The surface covered by this nanobody consisted mostly of loops, with a little helix alongside, and it mixed hydrophobic side chains with lysines and exposed backbone. It belonged to the target, a high-potential iron-sulfur protein from Bdellovibrionales.

The target had this sequence: MNRRSFFQTALTAVGALTVFSALPALAERRRGGGGAAAAPKLVNPSDSTAKAVSYVHDIKNIKDAKLQTDRAGVKFKDQHCDKCIFYVKAQEATVEGKKAAPCQMPFAKDKFVAAQGWCSTWAKK

The nanobody began as: QLQLVESGGGLVQAGGSMRLSCAASRNIIDFLLGWHRQAPGKQRELVAKIYRGLTDYADSVKGRFTISRDNTKNTVYLQMNSLKVEDTAVYYCAAIDVLTSQRYWGQGTQVTVSS

Computed backbone of the complex, before any changes:
Amino acid sequence: MNRRSFFQTALTAVGALTVFSALPALAERRRGGGGAAAAPKLVNPSDSTAKAVSYVHDIKNIKDAKLQTDRAGVKFKDQHCDKCIFYVKAQEATVEGKKAAPCQMPFAKDKFVAAQGWCSTWAKK
Amino acid sequence: QLQLVESGGGLVQAGGSMRLSCAASRNIIDFLLGWHRQAPGKQRELVAKIYRGLTDYADSVKGRFTISRDNTKNTVYLQMNSLKVEDTAVYYCAAIDVLTSQRYWGQGTQVTVSS
């Protein structure tokens, strides 16, 4: 029918796709954390878990040409965190001088990723 | 096309242990894998997720549940220890293909914890 019908038919019969959204889980954990208004922090690119997925705050900092591949029809230069399926846009804020939000990937546990950032687990929204 | 087939559910007494398995029909190394559950009358909730050895858990299961994977068997596991009646739910295996953004779900397996 249309090139956009891929999300209508295949898996919808029983599985509720909204449950896999991390928004309730991340928000729930933050509310349940006993919430002193601790300022959010960015993922540190030097952390071993961040290095394992090549996380950077700005995609322009990726120098390795082998990482610079198009994914799901999206040009590498456009693969920002804020275009990633794992980026929690509803919780976007300015953190350490950067637009940022939580990310559903485990390396970003309890931290925010920069909107202009990138990592090797990037996936089109 | 990824098929996920869950097994290992059933009846268990409170305080007991159970391991769920989710067999994938192909290589899962570039998938974000997870277990979700839905208790009667409640919304489906994330229990645990794993990507290439990096894990995260819902607060309600931390210290009791462990997610793991065996890439040679294309299988992801949920070890559930110190089970409580509140853990009674249908448990679903889920996967997101990081390369294509496609989402996949298993059929679910019932876990019933009796007191």

Every structure and every change in binding came from a computational model, and none was measured. Residue numbers run sequentially along each chain, not by an antibody scheme.

At the outset, binder residues L32, I96 and V98 gathered around the target's F86. In CDR2, Y51 lay against target M105 and T121, and L54 against target T49, P106 and F107. The binder's K49 and S101 made hydrogen bonds to the target backbone at Q104 and K124, respectively. Each step began from the best design so far, the working design.

The first step was G53S, in CDR2, and one would have expected this variant to bind far more tightly than the starting nanobody. Neither glycine nor serine kept a steady contact with the target, so the contacts did not explain the gain. The pose did shift, perhaps because serine restricted a loop that glycine had left flexible. G53S entered the working design.

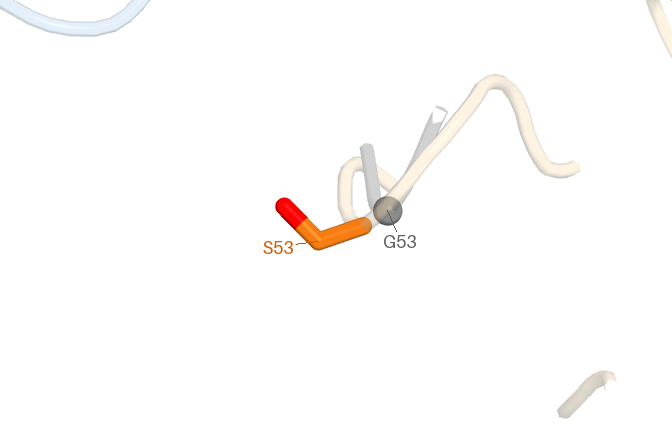
G53S is shown with no target residue near enough to draw; in the close-ups, old side chains are gray, new ones orange and target residues blue. In every panel, a dashed line is a polar contact in that particular model; a bond that most other predictions lack is treated as absent in the text.

With L32V/L54V/I96M/R103M in place, the binder was predicted to hold on far more loosely. Its two leucines had covered target F86, M105, P106, T49 and F107 between them, while I96 met F86 and R103 grazed target I85. The variant could not be placed reliably. Shortening both leucines may have left hydrophobic gaps, but the four substitutions could not be judged separately, and none was kept.

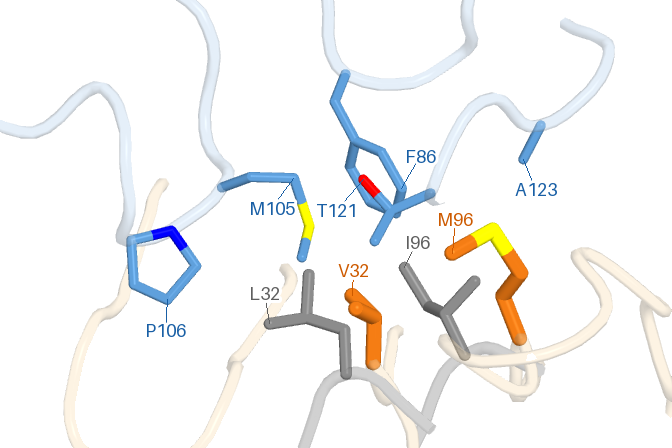
L32V and I96M are shown with target F86, M105, P106, T121 and A123.

For Y51V, predicted binding deteriorated sharply. In the working design this CDR2 tyrosine spanned target M105, P106 and T121; with valine, no convincing pose emerged. A short, branched side chain presumably could not cover what a broad ring had covered. Tyrosine stayed.

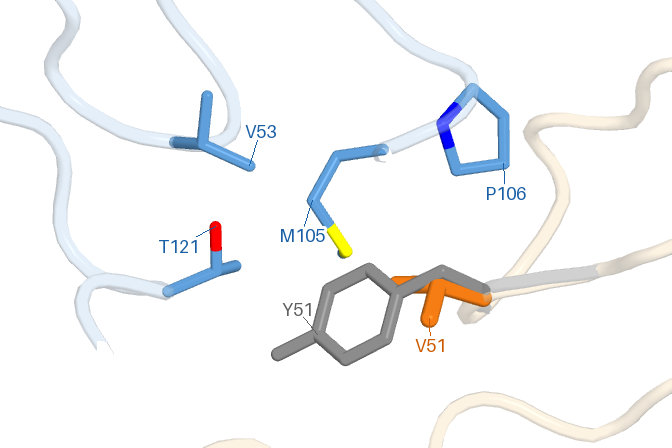
Y51V, laid onto the earlier pose, appears beside target V53, M105, P106 and T121.

The modelled interface for L32F/Y51F/L54F/Q102T was far worse than that of the working design. Binder positions 32, 51 and 54 had all touched target P106, whereas Q102 in CDR3 had no steady partner. Three rings around one proline might have been crowded, but there was no dependable structure in which to check, and the set was dropped.

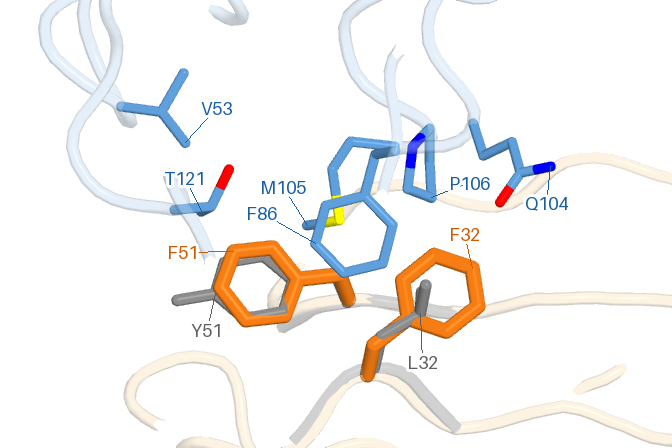
L32F and Y51F are placed on the earlier pose among target V53, F86, Q104, M105, P106 and T121.

Next came I96L/V98A, in CDR3, a variant expected to bind much more weakly. I96 had rested on target F86 and V98 on target T121, and afterward the binder's position was uncertain. Leucine moves the branch point and alanine removes two methyl groups, so either could have spoiled a close fit while remaining hydrophobic. Neither was retained.

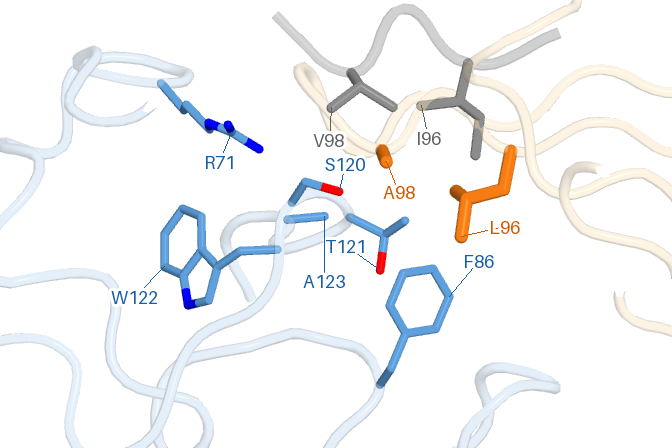
I96L and V98A are drawn with target R71, F86 and S120 through A123.

Once L32V/K49M/S101I/R103S was introduced, the computed grip became far looser. No reliable pose remained of an interface in which binder K49 and S101 had bonded to the target backbone, L32 had sat among hydrophobic residues, and R103 had brushed target I85. Methionine and isoleucine side chains cannot donate such hydrogen bonds, which offered one possible explanation. The working design stood.

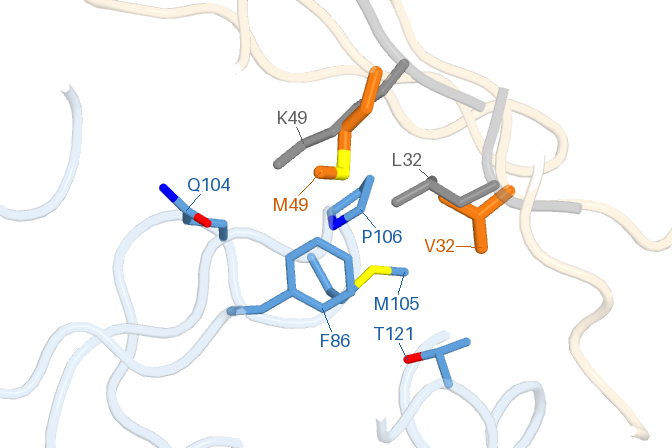
L32V and K49M are seen with target F86, Q104, M105, P106 and T121.

For L32Y/T55Y, modelled binding fell steeply. L32, in CDR1, had nestled against target F86, M105 and P106, while T55, in CDR2, only skimmed target P106 and K109. Either tyrosine may have been hard to accommodate, though the variant gave no trustworthy arrangement to inspect. Both were set aside.

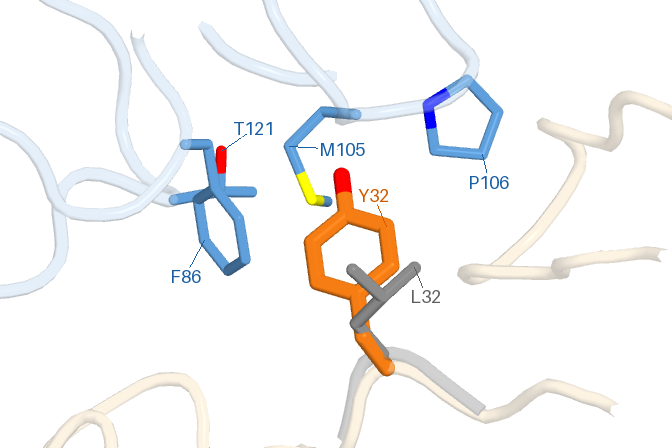
L32Y is overlaid on the earlier pose with target F86, M105, P106 and T121.

The predicted interface for Y51F/D56E, both in CDR2, was worse than the working design's, and the pair was not kept. In a shifted pose, F51 still met target M105, P106 and T121. E56 retained the aspartate's contact with target K109 but lost the one with P106. That hinted that the longer acid fitted less well, although removal of the tyrosine hydroxyl could also have mattered.

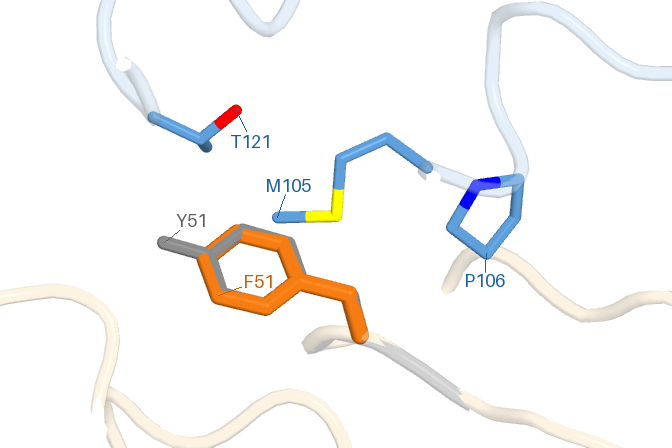
Y51F appears with target M105, P106 and T121, the old binder laid onto the new pose.

Then came L32F/L54F/T55D/I96W, which one would have expected to bind far more weakly. It enlarged three binder side chains that already touched the target around F86 and P106, and added a charge at the lightly engaged position 55. No credible pose resulted. Excess bulk was a plausible cause, and the variant went no further.

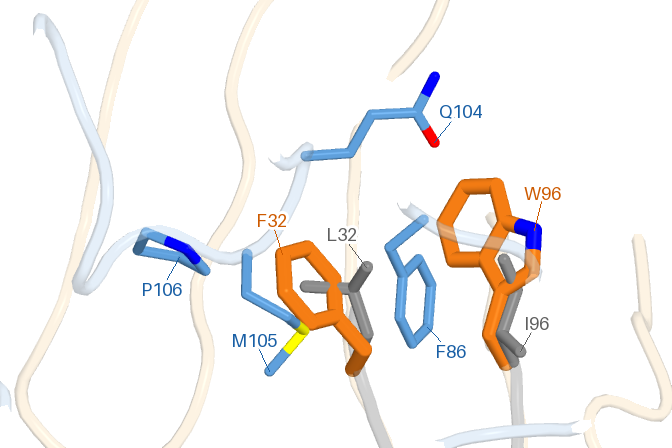
L32F and I96W are set on the earlier pose near target F86, Q104, M105 and P106.

With D30N/L32F in CDR1, the binder was computed to attach much more loosely. D30 had lacked a steady target contact, L32 had lain on target F86, M105 and P106, and the variant could not be positioned with confidence. The ring might have fitted poorly here, or losing the charge might have altered the loop. The pair was discarded.

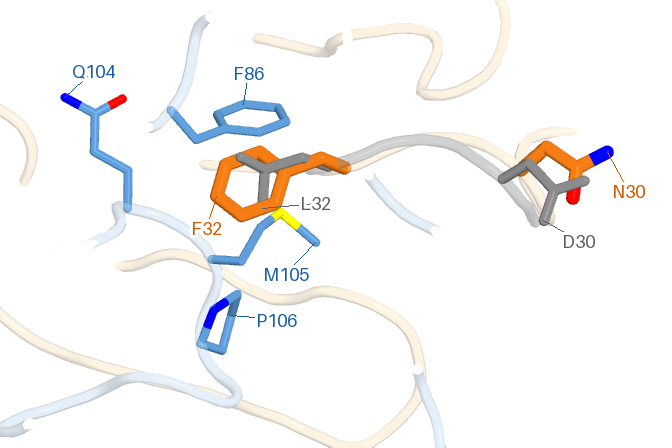
D30N and L32F, on the earlier pose, are shown with target F86, Q104, M105 and P106.

For Y51P, predicted binding deteriorated greatly, so tyrosine again remained. Its contacts with target M105, P106 and T121 gave way to an unresolved pose. Proline constrains the backbone, but like valine it also lacks an aromatic face, and together the two results suggested that this position needed one.

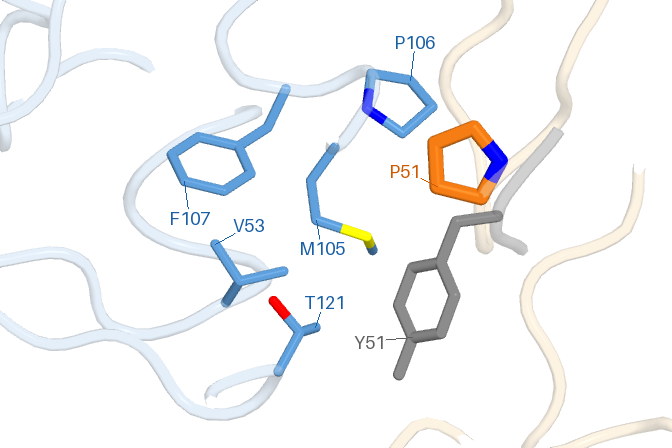
Y51P is laid onto the earlier pose beside target V53, M105, P106, F107 and T121.

The computed interface for I96T was poorer than that of the working design. This CDR3 residue still touched target F86, in a shifted pose. Threonine keeps isoleucine's branching but is smaller and carries a hydroxyl, probably making it a less suitable neighbor for a phenyl ring. It was not adopted.

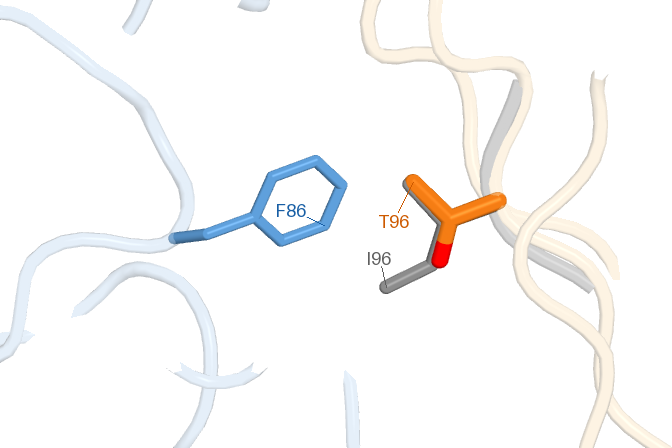
I96T is shown with target F86, the old binder laid onto the new pose.

The following step, I96V/V98T, was expected to tighten binding. As the pose moved, V96 kept target F86 and also reached target F20, while binder position 98 exchanged target T121 for F86. Valine is about the size of threonine but wholly nonpolar, which may have suited those rings. Neither substitution could take the credit alone, and both joined G53S in the working design.

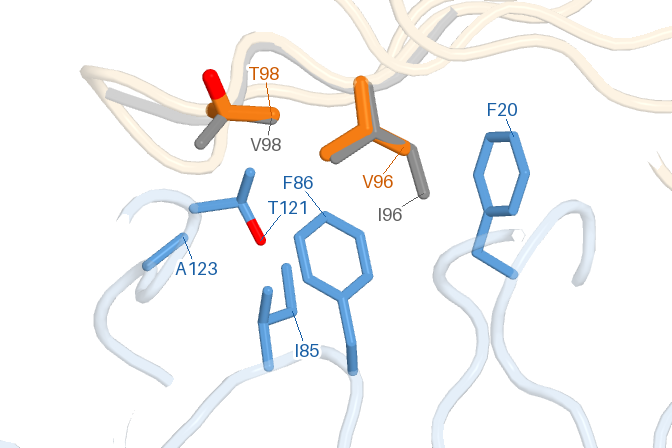
I96V and V98T appear with target F20, I85, F86, T121 and A123, the old binder laid onto the new pose.

Once L54Y/V96L was made, the binder was predicted to bind far more loosely. L54 had fitted against target T49, P106 and F107, and V96 against target F20 and F86; their replacements had no dependable placement. Both were larger, and either may have had the wrong shape for its site. The working design was unchanged.

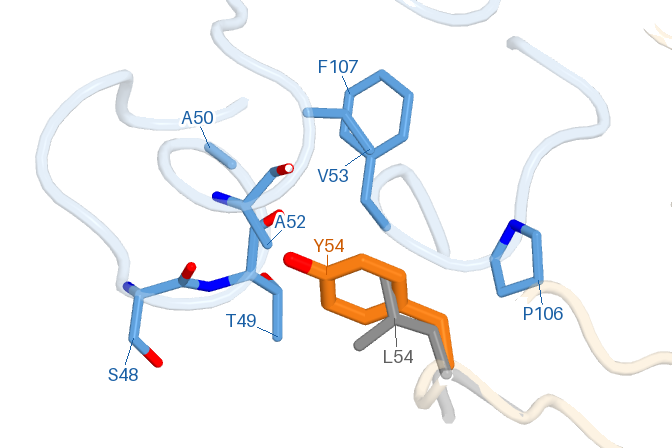
L54Y is placed on the earlier pose among target residues including T49, V53, P106 and F107.

For Y51F/V96I, modelled binding persisted roughly unchanged. F51 preserved the contacts with target M105, P106 and T121. The pose shifted, with I96 touching target F86 but not F20, and binder L54 slipping off target P106. The tyrosine hydroxyl seemed dispensable, though opposing effects could have cancelled. Without a gain, the pair was not carried forward.

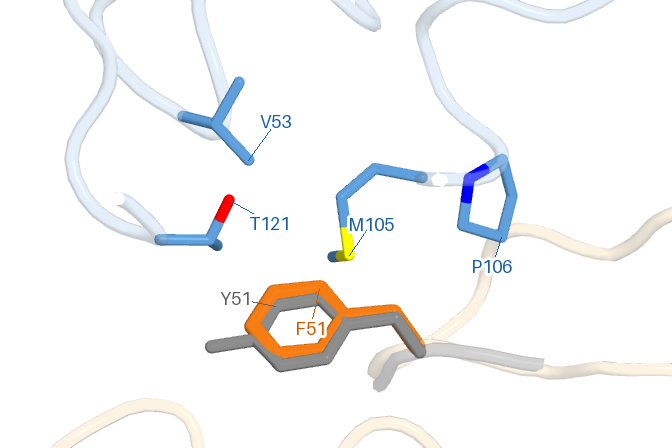
Y51F is drawn with target V53, M105, P106 and T121.

The predicted interface for I29D/L32F/L33I/Y51F was better than the working design's, and all four substitutions were kept. F32 held the leucine's contacts with target F86, M105 and P106 and added Q104, while F51 kept the tyrosine's partners. As the pose adjusted, binder K49 gained packing against target Q104, V96 against target I85, and S101 against target A123, although binder D56 left target P106.

Here was the instructive part: L32F had appeared in three variants predicted to be far worse. CDR1 positions 29 and 33 made no steady target contact before or after, but their substitutions may have helped the loop accommodate the ring, as may the altered CDR3. No variant separated these possibilities.

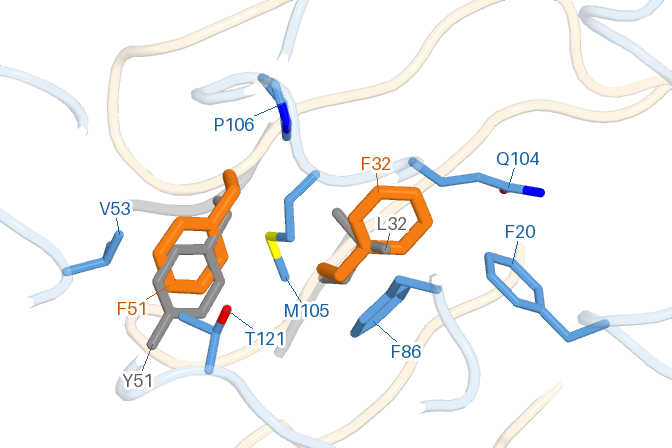
L32F and Y51F are seen among target F20, V53, F86, Q104, M105, P106 and T121.

One would have expected A58R/S101P to bind far more weakly than that working design. A58, in CDR2, had only brushed target L26, whereas S101, in CDR3, had lain against target A123 and K124 and bonded to the latter's backbone. The variant yielded no reliable pose and was dropped. Proline cannot donate a hydrogen bond, but the bulky, charged arginine might also have interfered.

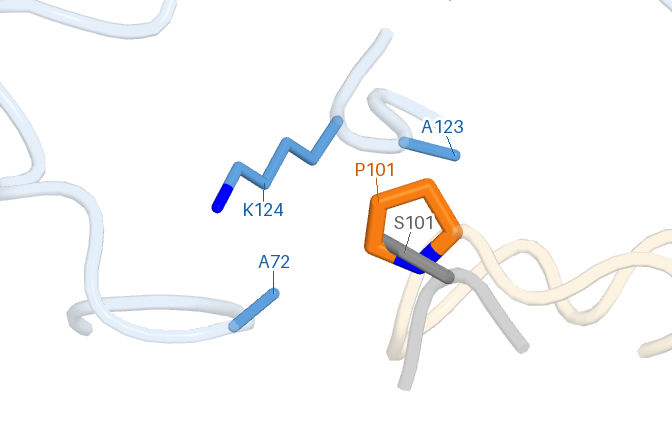
S101P is overlaid on the earlier pose with target A72, A123 and K124.

The best design overall therefore carried I29D/L32F/L33I/Y51F/G53S/I96V/V98T. Its interface was confidently modelled, and it was predicted to bind far better than the starting nanobody.

Its sequence was: QLQLVESGGGLVQAGGSMRLSCAASRNIDDFFIGWHRQAPGKQRELVAKIFRSLTDYADSVKGRFTISRDNTKNTVYLQMNSLKVEDTAVYYCAAVDTLTSQRYWGQGTQVTVSS

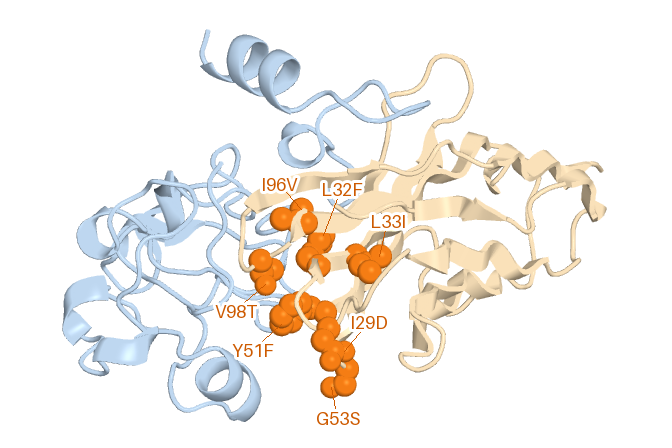
The whole final complex shows the target in pale blue and the binder in pale orange, with side chains that differ from the start as orange spheres.

So what did this target want? The predictions favored hydrophobic cover over its F86, M105 and P106. On the binder, that meant an aromatic ring at 51, either tyrosine or phenylalanine, and leucine at 32, or phenylalanine in suitable surroundings. Position 96 did best with valine or isoleucine, and valine paired well with threonine at 98. Leucine remained the choice at 54, although its replacements were only tried alongside other substitutions. Serine at 53 helped greatly without any steady contact.

Around that center, the favored design kept K49 and S101 hydrogen-bonded to the target backbone, and its D56 formed a salt bridge with target R29. The framework took part too, with L46 against target A25 and L26, W105 against target F20, and a backbone hydrogen bond between S60 and target E28.

The predictions argued most directly against removing the binder's aromatic ring at 51 or putting polar threonine at 96. With less certainty about the individual cause, they also disfavored combinations that resized 54, placed leucine, methionine or tryptophan at 96, or removed the hydrogen-bonding side chains at 49 and 101.